Designing a minibinder for a fungal GRAM domain

A site that combines exposed strand edges with a nonpolar patch poses two chemical problems. The backbone needs hydrogen-bond partners, and the greasy side chains need cover that does not strand the charged groups around them. Our target, the GRAM domain of sterol 3-beta-glucosyltransferase from Leptosphaeria maculans, offers such a site. All structures and binding effects here are computed, so experiments might show something different.

Target sequence: DNFREHFAFREDEVLQSSFFASLQRVLPNYGKIYISGRYFCFRSLMPTSKTKIILPMKDIENVNKEK

Starting binder, 94 residues: NLPAEDIKLVPIEAVPDPEAARRAFRLSDEDIVDRDGRPHFRIPLERIARALPDLLRSLPVGTPFRLRLVYPDGSIEDLDFVYMGPADPADANQ

The two are predicted to dock like this:
């Protein structure tokens, strides 16, 4: 039950930070963001959700706070 | 010095606020390179991975933020989050 196991990353992919967040889709999805050198990842913590999202850092254009 | 897979090249003309990007990623003049006749930021992924947590930590809990992705085929995806505070990275290493 760890970052690399949850996302099947190589052993050299080191977790740098993690945060709680709600992913706002059709319904809010409470979970945890994991940031490593190459990836921005999200894993749902809700018992009814299996959502896992792996986003390459290279593909992130920007991060903007909303009002 | 860094391998190509550990660097992101971004055309400066495609950046809405280049000065803010320079500050956020702590880019110097050495990080501005010419590619295909256009100036680009050369952003080490490690720099993004350090700057992004700092940005999130600066947000009040409950702040909405949008993550915009632009994929190699040019398609765009927006993911909307609400920031809920820092988590313990120790759990992620188990």
């Amino acid at each position: 039950d760890n970052f690399r196991e949850h996302f099947a990353f190589r052993e050299d992919e080191v977790l740098q930070s993690s945060f709680f967040a709600s992913l706002q889709r059709v319904l809010p999805n409470y979970g945890k963001i994991y940031i490593s050198g190459r990836y921005f990842c999200f894993r749902s913590l809700m018992p009814t959700s299996k959502t896992k999202i792996i986003l390459p850092m290279k593909d992130i254009e920007n991060v903007n706070k909303e009002k | 010095n860094l391998p190509a897979e550990d660097i992101k090249l971004v055309p400066i003309e495609a950046v809405p606020d280049p000065e803010a990007a320079r500050r956020a990623f702590r880019l110097s003049d050495e990080d501005i390179v010419d590619r295909d006749g256009r100036p680009h930021f050369r952003i080490p992924l490690e720099r993004i991975a350090r700057a992004l947590p700092d940005l999130l930590r600066s947000l009040p809990v409950g702040t909405p933020f949008r993550l915009r992705l632009v994929y190699p085929d040019g398609s765009i995806e927006d993911l909307d989050f609400v920031y809920m505070g820092p988590a313990d990275p120790a759990d992620a290493n188990q």

Binder strand 4 pairs with the target's backbone from D59 to E66, and strand 5 with the stretch from F20 to Q24. Helix 2 covers target F19, I35, F40, M57 and V63. Each step changes the binder's parent sequence, meaning the best design so far, and is judged against it.

Step 1. L52I and L55K alter helix 2, where L52 touches target I35, F40 and V63, and binder L55 touches target V63. Predicted affinity rises, and both changes are kept. I52 additionally reaches target I60, while K55 still lies against target V63 and hydrogen-bonds to its backbone and to target N64. Lysine's long chain and polar tip probably suit this border of the patch, although either change could account for the gain.

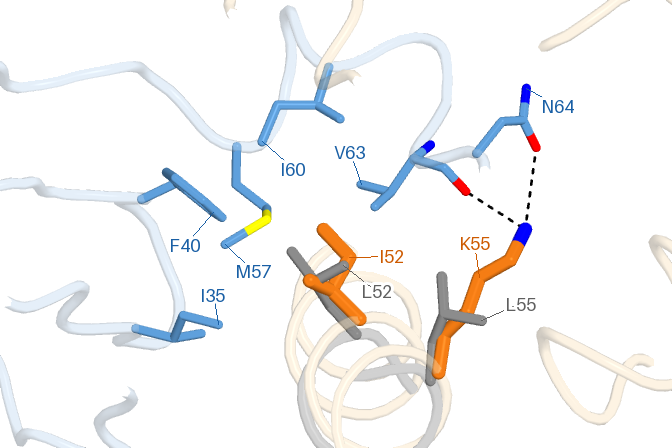
L52I and L55K near target I35, F40, I60, V63 and N64, with old side chains gray, new ones orange and target residues blue. Throughout, dashed lines are the polar contacts of just the one model drawn; the discussion ignores those that don't recur across predictions.

Step 2. D6L, A51E and Y83F come together. Loop residue D6 forms a salt bridge with target R38, A51 in helix 2 has no steady partner, and Y83 in strand 5 rests on target F19. The modelled interaction gets weaker, so the parent sequence stays. L6 touches R38 without the charge pairing, E51 finds no partner, and F83 still meets F19. The smaller, wholly nonpolar ring may fit less well, but its effect is not isolated.

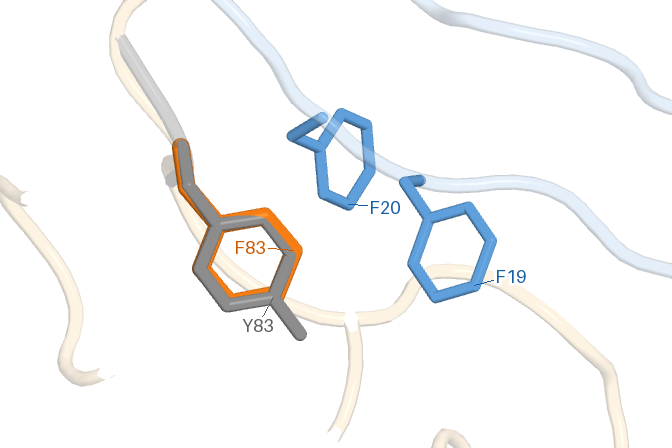
Y83F beside target F19 and F20.

Step 3. R66Y and F81Y put tyrosines into strands 4 and 5. R66 pairs with the backbone of target N64 and touches target E66, while F81 sits among target A21, L23, I33, F40 and F42. The pair is predicted to be harmless but brings no gain and is dropped. Y66 adds hydrogen bonds to target N62 and E66, Y81 loses A21, and binder K55 releases target V63. These shifts may cancel.

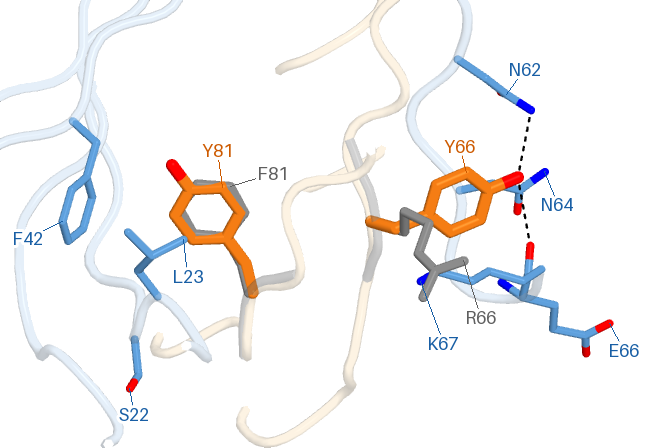
F81Y and R66Y with target L23, F42, N62, N64 and E66.

Step 4. L59D changes a loop residue touching target K65, and P64H changes a strand 4 residue that lies against target E66 and bonds to its backbone. Predicted affinity is about the same, and neither is kept. D59 forms a salt bridge with K65, while H64 retains only the backbone bond. A charge pair may earn little where water competes for it.

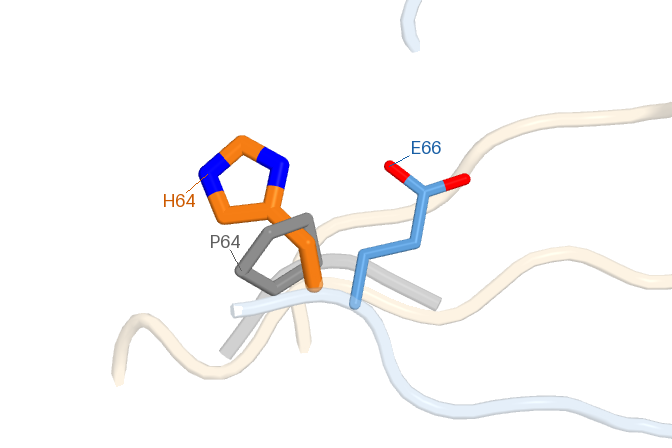
P64H next to target E66.

Step 5. D6L and Y83F return, now with I52L. In the parent sequence, D6 pairs with target R38, Y83 meets target F19, and I52 contacts target I35, F40, I60 and V63. This variant is inferior by the score and is discarded. The salt bridge to R38 disappears, and L52 no longer reaches I60. The changes shared with step 2 are suspects, though we cannot separate them.

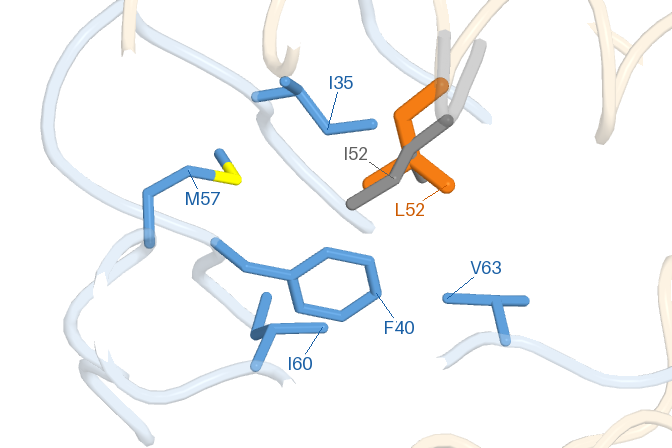
I52L among target I35, F40, M57, I60 and V63.

Step 6. L67I alters a strand 4 residue touching target F40 and I60. A87S alters a loop residue beside target S18, F19, F20 and K32. The modelled interaction holds steady, and the parent sequence stands. I67 also reaches target L55 and V63, while S87 trades some close packing for more hydrogen bonding to S18. The new bonds may simply repay the cost of taking a hydroxyl out of water.

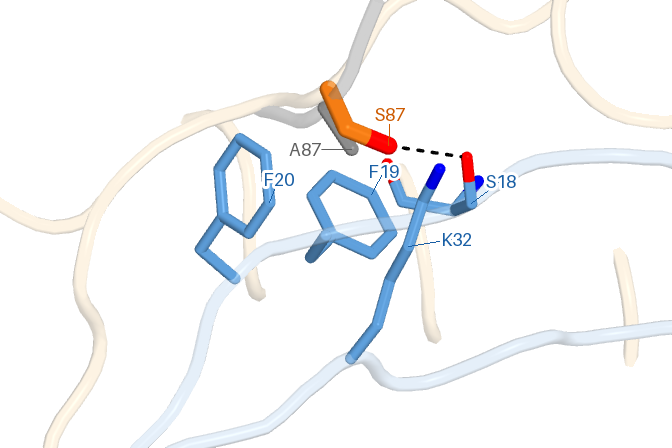
A87S with target S18, F19, F20 and K32.

Step 7. The changes are I48F, V82Q and D91L. I48 in helix 2 touches target M57, V82 in strand 5 pairs with target S22 and touches target Q24, and loop residue D91 has no lasting contact. Predicted affinity hardly moves, so none is carried forward. F48 extends to target I60, Q82 keeps its backbone bond but leaves Q24, and L91 remains free. A gain in the helix could be masking a loss in the strand.

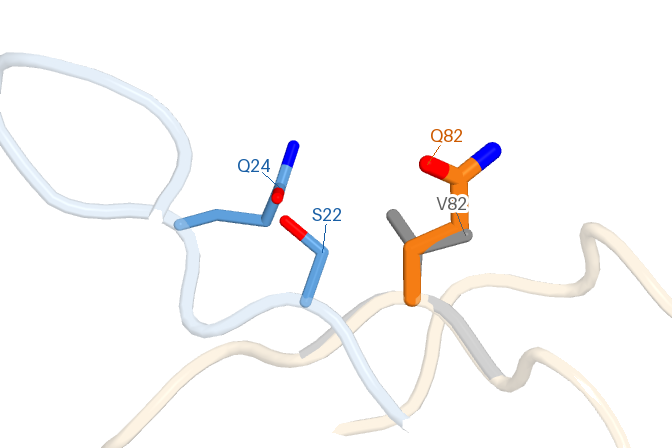
V82Q beside target S22 and Q24.

Step 8. K8Q, R68N and D80S each remove a charge. K8 in strand 1 hydrogen-bonds to the backbone of target I60, R68 in strand 4 pairs with target E61 and N62, and D80 in strand 5 pairs with target Q24. The set is predicted to be harmful and is rejected. Both strand pairings survive, but Q8 loses steady contact. Glutamine is shorter than lysine and uncharged, which may explain part of the loss.

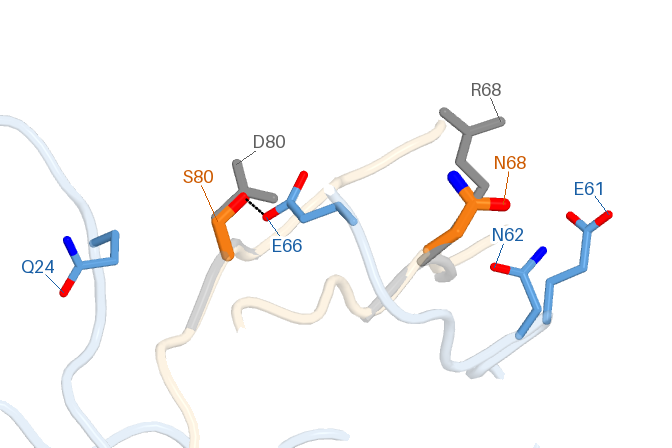
R68N and D80S with target Q24, E61, N62 and E66.

Step 9. R68Q, Y83W and P86L are combined. R68 lies against target E61, Y83 rests on target F19, and loop residue P86 only grazes target S18 to F20. The modelled interaction gets stronger, and all three enter the parent sequence. Q68 keeps the strand pairing and adds a hydrogen bond to target N62, W83 covers F19, and L86 stays peripheral. Tryptophan's broader ring is a plausible contributor, but the credit belongs to the set.

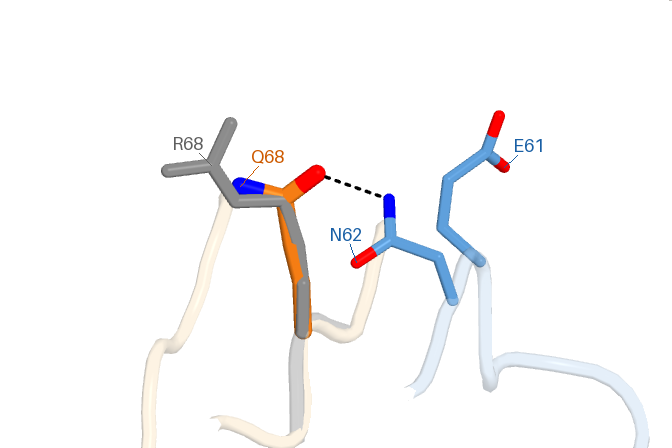
R68Q beside target E61 and N62.

Step 10. Next come K8E, E46N and A87Y. K8 bonds to the backbone of target K58 and I60, E46 in helix 2 brushes target Q16 and G37, and A87 nestles against target S18 and F20. Predicted affinity falls sharply, and the changes are dropped. The complex cannot be modelled reliably, so there are no new contacts to read. Chemistry suggests two causes: glutamate cannot donate hydrogen bonds to backbone carbonyls, and tyrosine may overfill the space that held alanine.

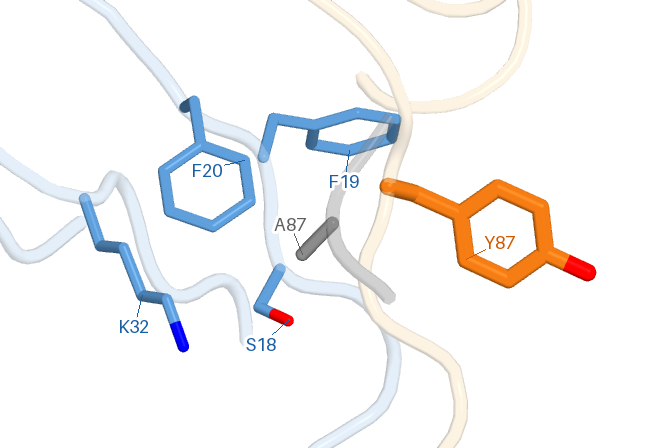
A87Y with target S18, F19, F20 and K32.

Step 11. Q68R, L69Q and W83F alter the paired strands. Q68 hydrogen-bonds to target N62, L69 touches target L55, D59 and I60, and W83 covers target F19. The result is slightly inferior by the score and is not kept. R68 retains just its backbone pairing, Q69 touches only target L55, and F83 stays on F19. Reduced nonpolar cover at 69 or 83 is a likely cost.

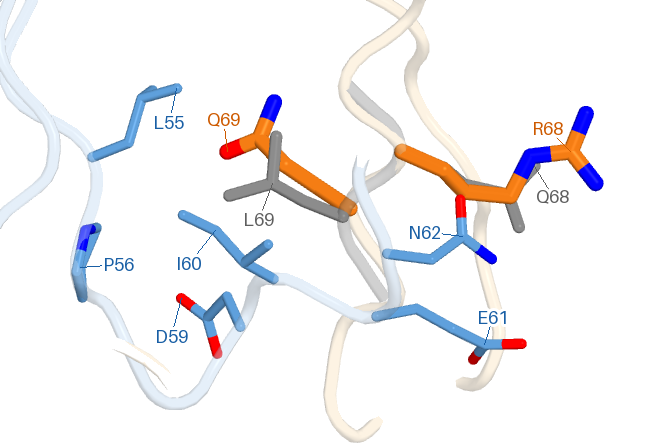
Q68R and L69Q near target L55, D59, I60, E61 and N62.

Step 12. L67T replaces the leucine against target F40 and I60, and N93A replaces a tail residue whose backbone bonds to target N2. Together they are predicted to be harmless, with no advantage, so the parent sequence remains. T67 keeps both neighbours and adds target V63, while A93 has no steady contact. Position 67 seems to tolerate a smaller branched side chain.

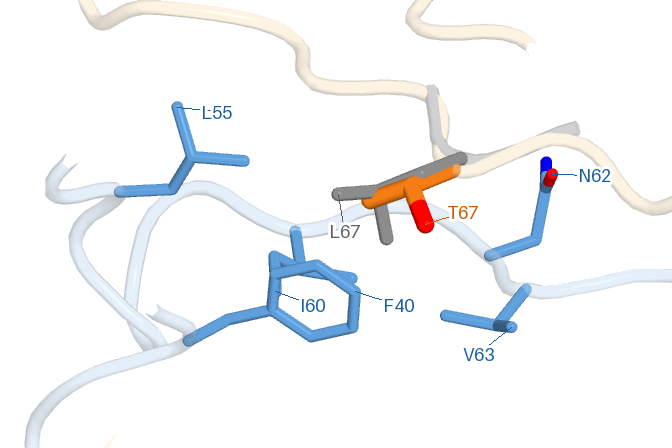
L67T among target F40, L55, I60 and V63.

Step 13. V82Q and N93T revisit the valine against target Q24 and the asparagine bonded to target N2. Predicted affinity falls, and both are set aside. Q82 keeps valine's contacts, T93 lets go of N2, and binder G85 loses its backbone bond to target F20. The contacts do not settle the cause, since V82Q and loss of the N2 bond each appeared earlier in neutral variants.

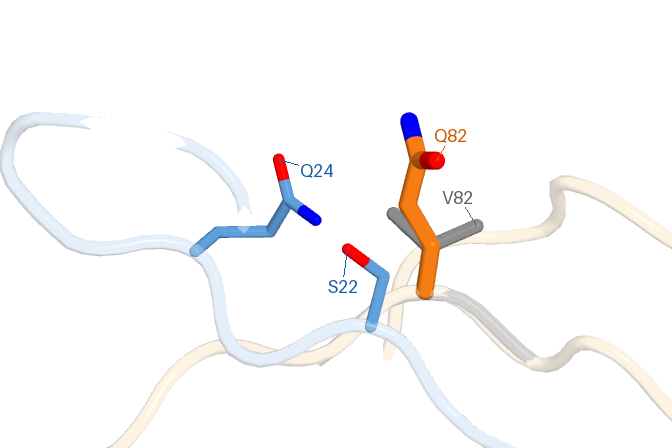
V82Q with target S22 and Q24.

Step 14. D6L, Q68R and V82I replace residues that form a salt bridge with target R38, hydrogen-bond to target N62 and touch target Q24, respectively. The combination is predicted to be slightly helpful and becomes the parent sequence. L6 lies along R38, R68 rests against target E61, and I82 keeps valine's partners. Extra nonpolar surface or arginine's attraction to E61 may help. Evidently the R38 salt bridge is dispensable in this setting.

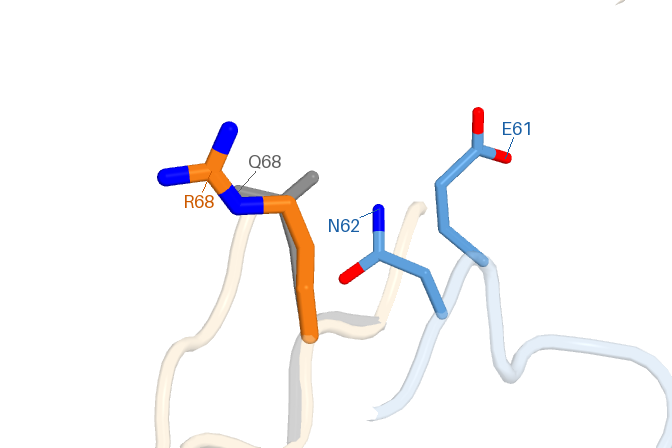
Q68R beside target E61 and N62.

Step 15. F65Y, L69Y and I82W enlarge side chains in strands 4 and 5. F65 touches target V63, L69 meets target L55, D59 and I60, and I82 meets target Q24. The modelled interaction gets much weaker, and the variant is rejected. All three keep their partners, and Y69 adds target P56, but helix 2 loses contacts with target M57 and V63. The added bulk may displace the helix, or a new hydroxyl may be buried without a partner.

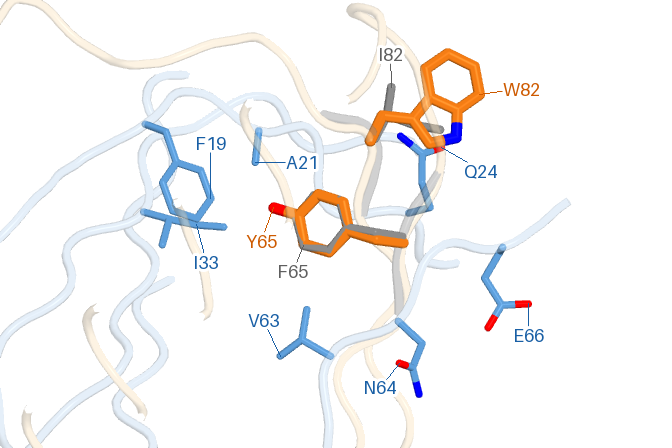
F65Y and I82W with target F19, A21, Q24, I33 and V63.

The best design comes from step 14 and is far superior to the start by the score, with a confidently predicted interface. It carries D6L, L52I, L55K, V82I, Y83W and P86L, while position 68 has returned to arginine.

Final sequence: NLPAELIKLVPIEAVPDPEAARRAFRLSDEDIVDRDGRPHFRIPLERIARAIPDKLRSLPVGTPFRLRLVYPDGSIEDLDFIWMGLADPADANQ

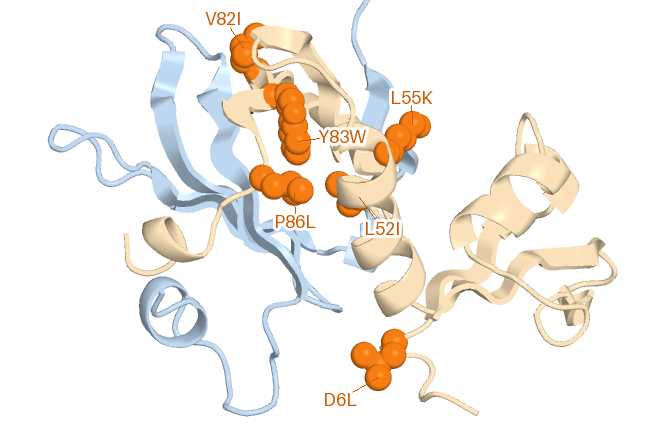
The whole final complex, with the target pale blue, the binder pale orange and side chains that differ from the start as orange spheres.

What does this target want? The predictions favor a binder whose strands 4 and 5 pair with the target's strand edges while nonpolar side chains cover the patch between them. The favored arrangement has isoleucine at 52 against target I35, F40, M57 and V63, leucines at 67 and 69 near target I60, an aromatic ring at 81 among target L23, I33, F40 and F42, and tryptophan at 83 on target F19. Valine or isoleucine suits position 82. At the rim, lysines at binder positions 8 and 55 offer hydrogen bonds to the target's backbone.

The predictions argue against replacing binder K8, putting phenylalanine at 83 or glutamine at 69, and crowding positions 65, 69, 82 or 87 with larger aromatic groups. These preferences are inferred from grouped changes. Added salt bridges and side-chain hydrogen bonds do not reliably raise predicted affinity, so they come second to backbone pairing and a well-fitted nonpolar core.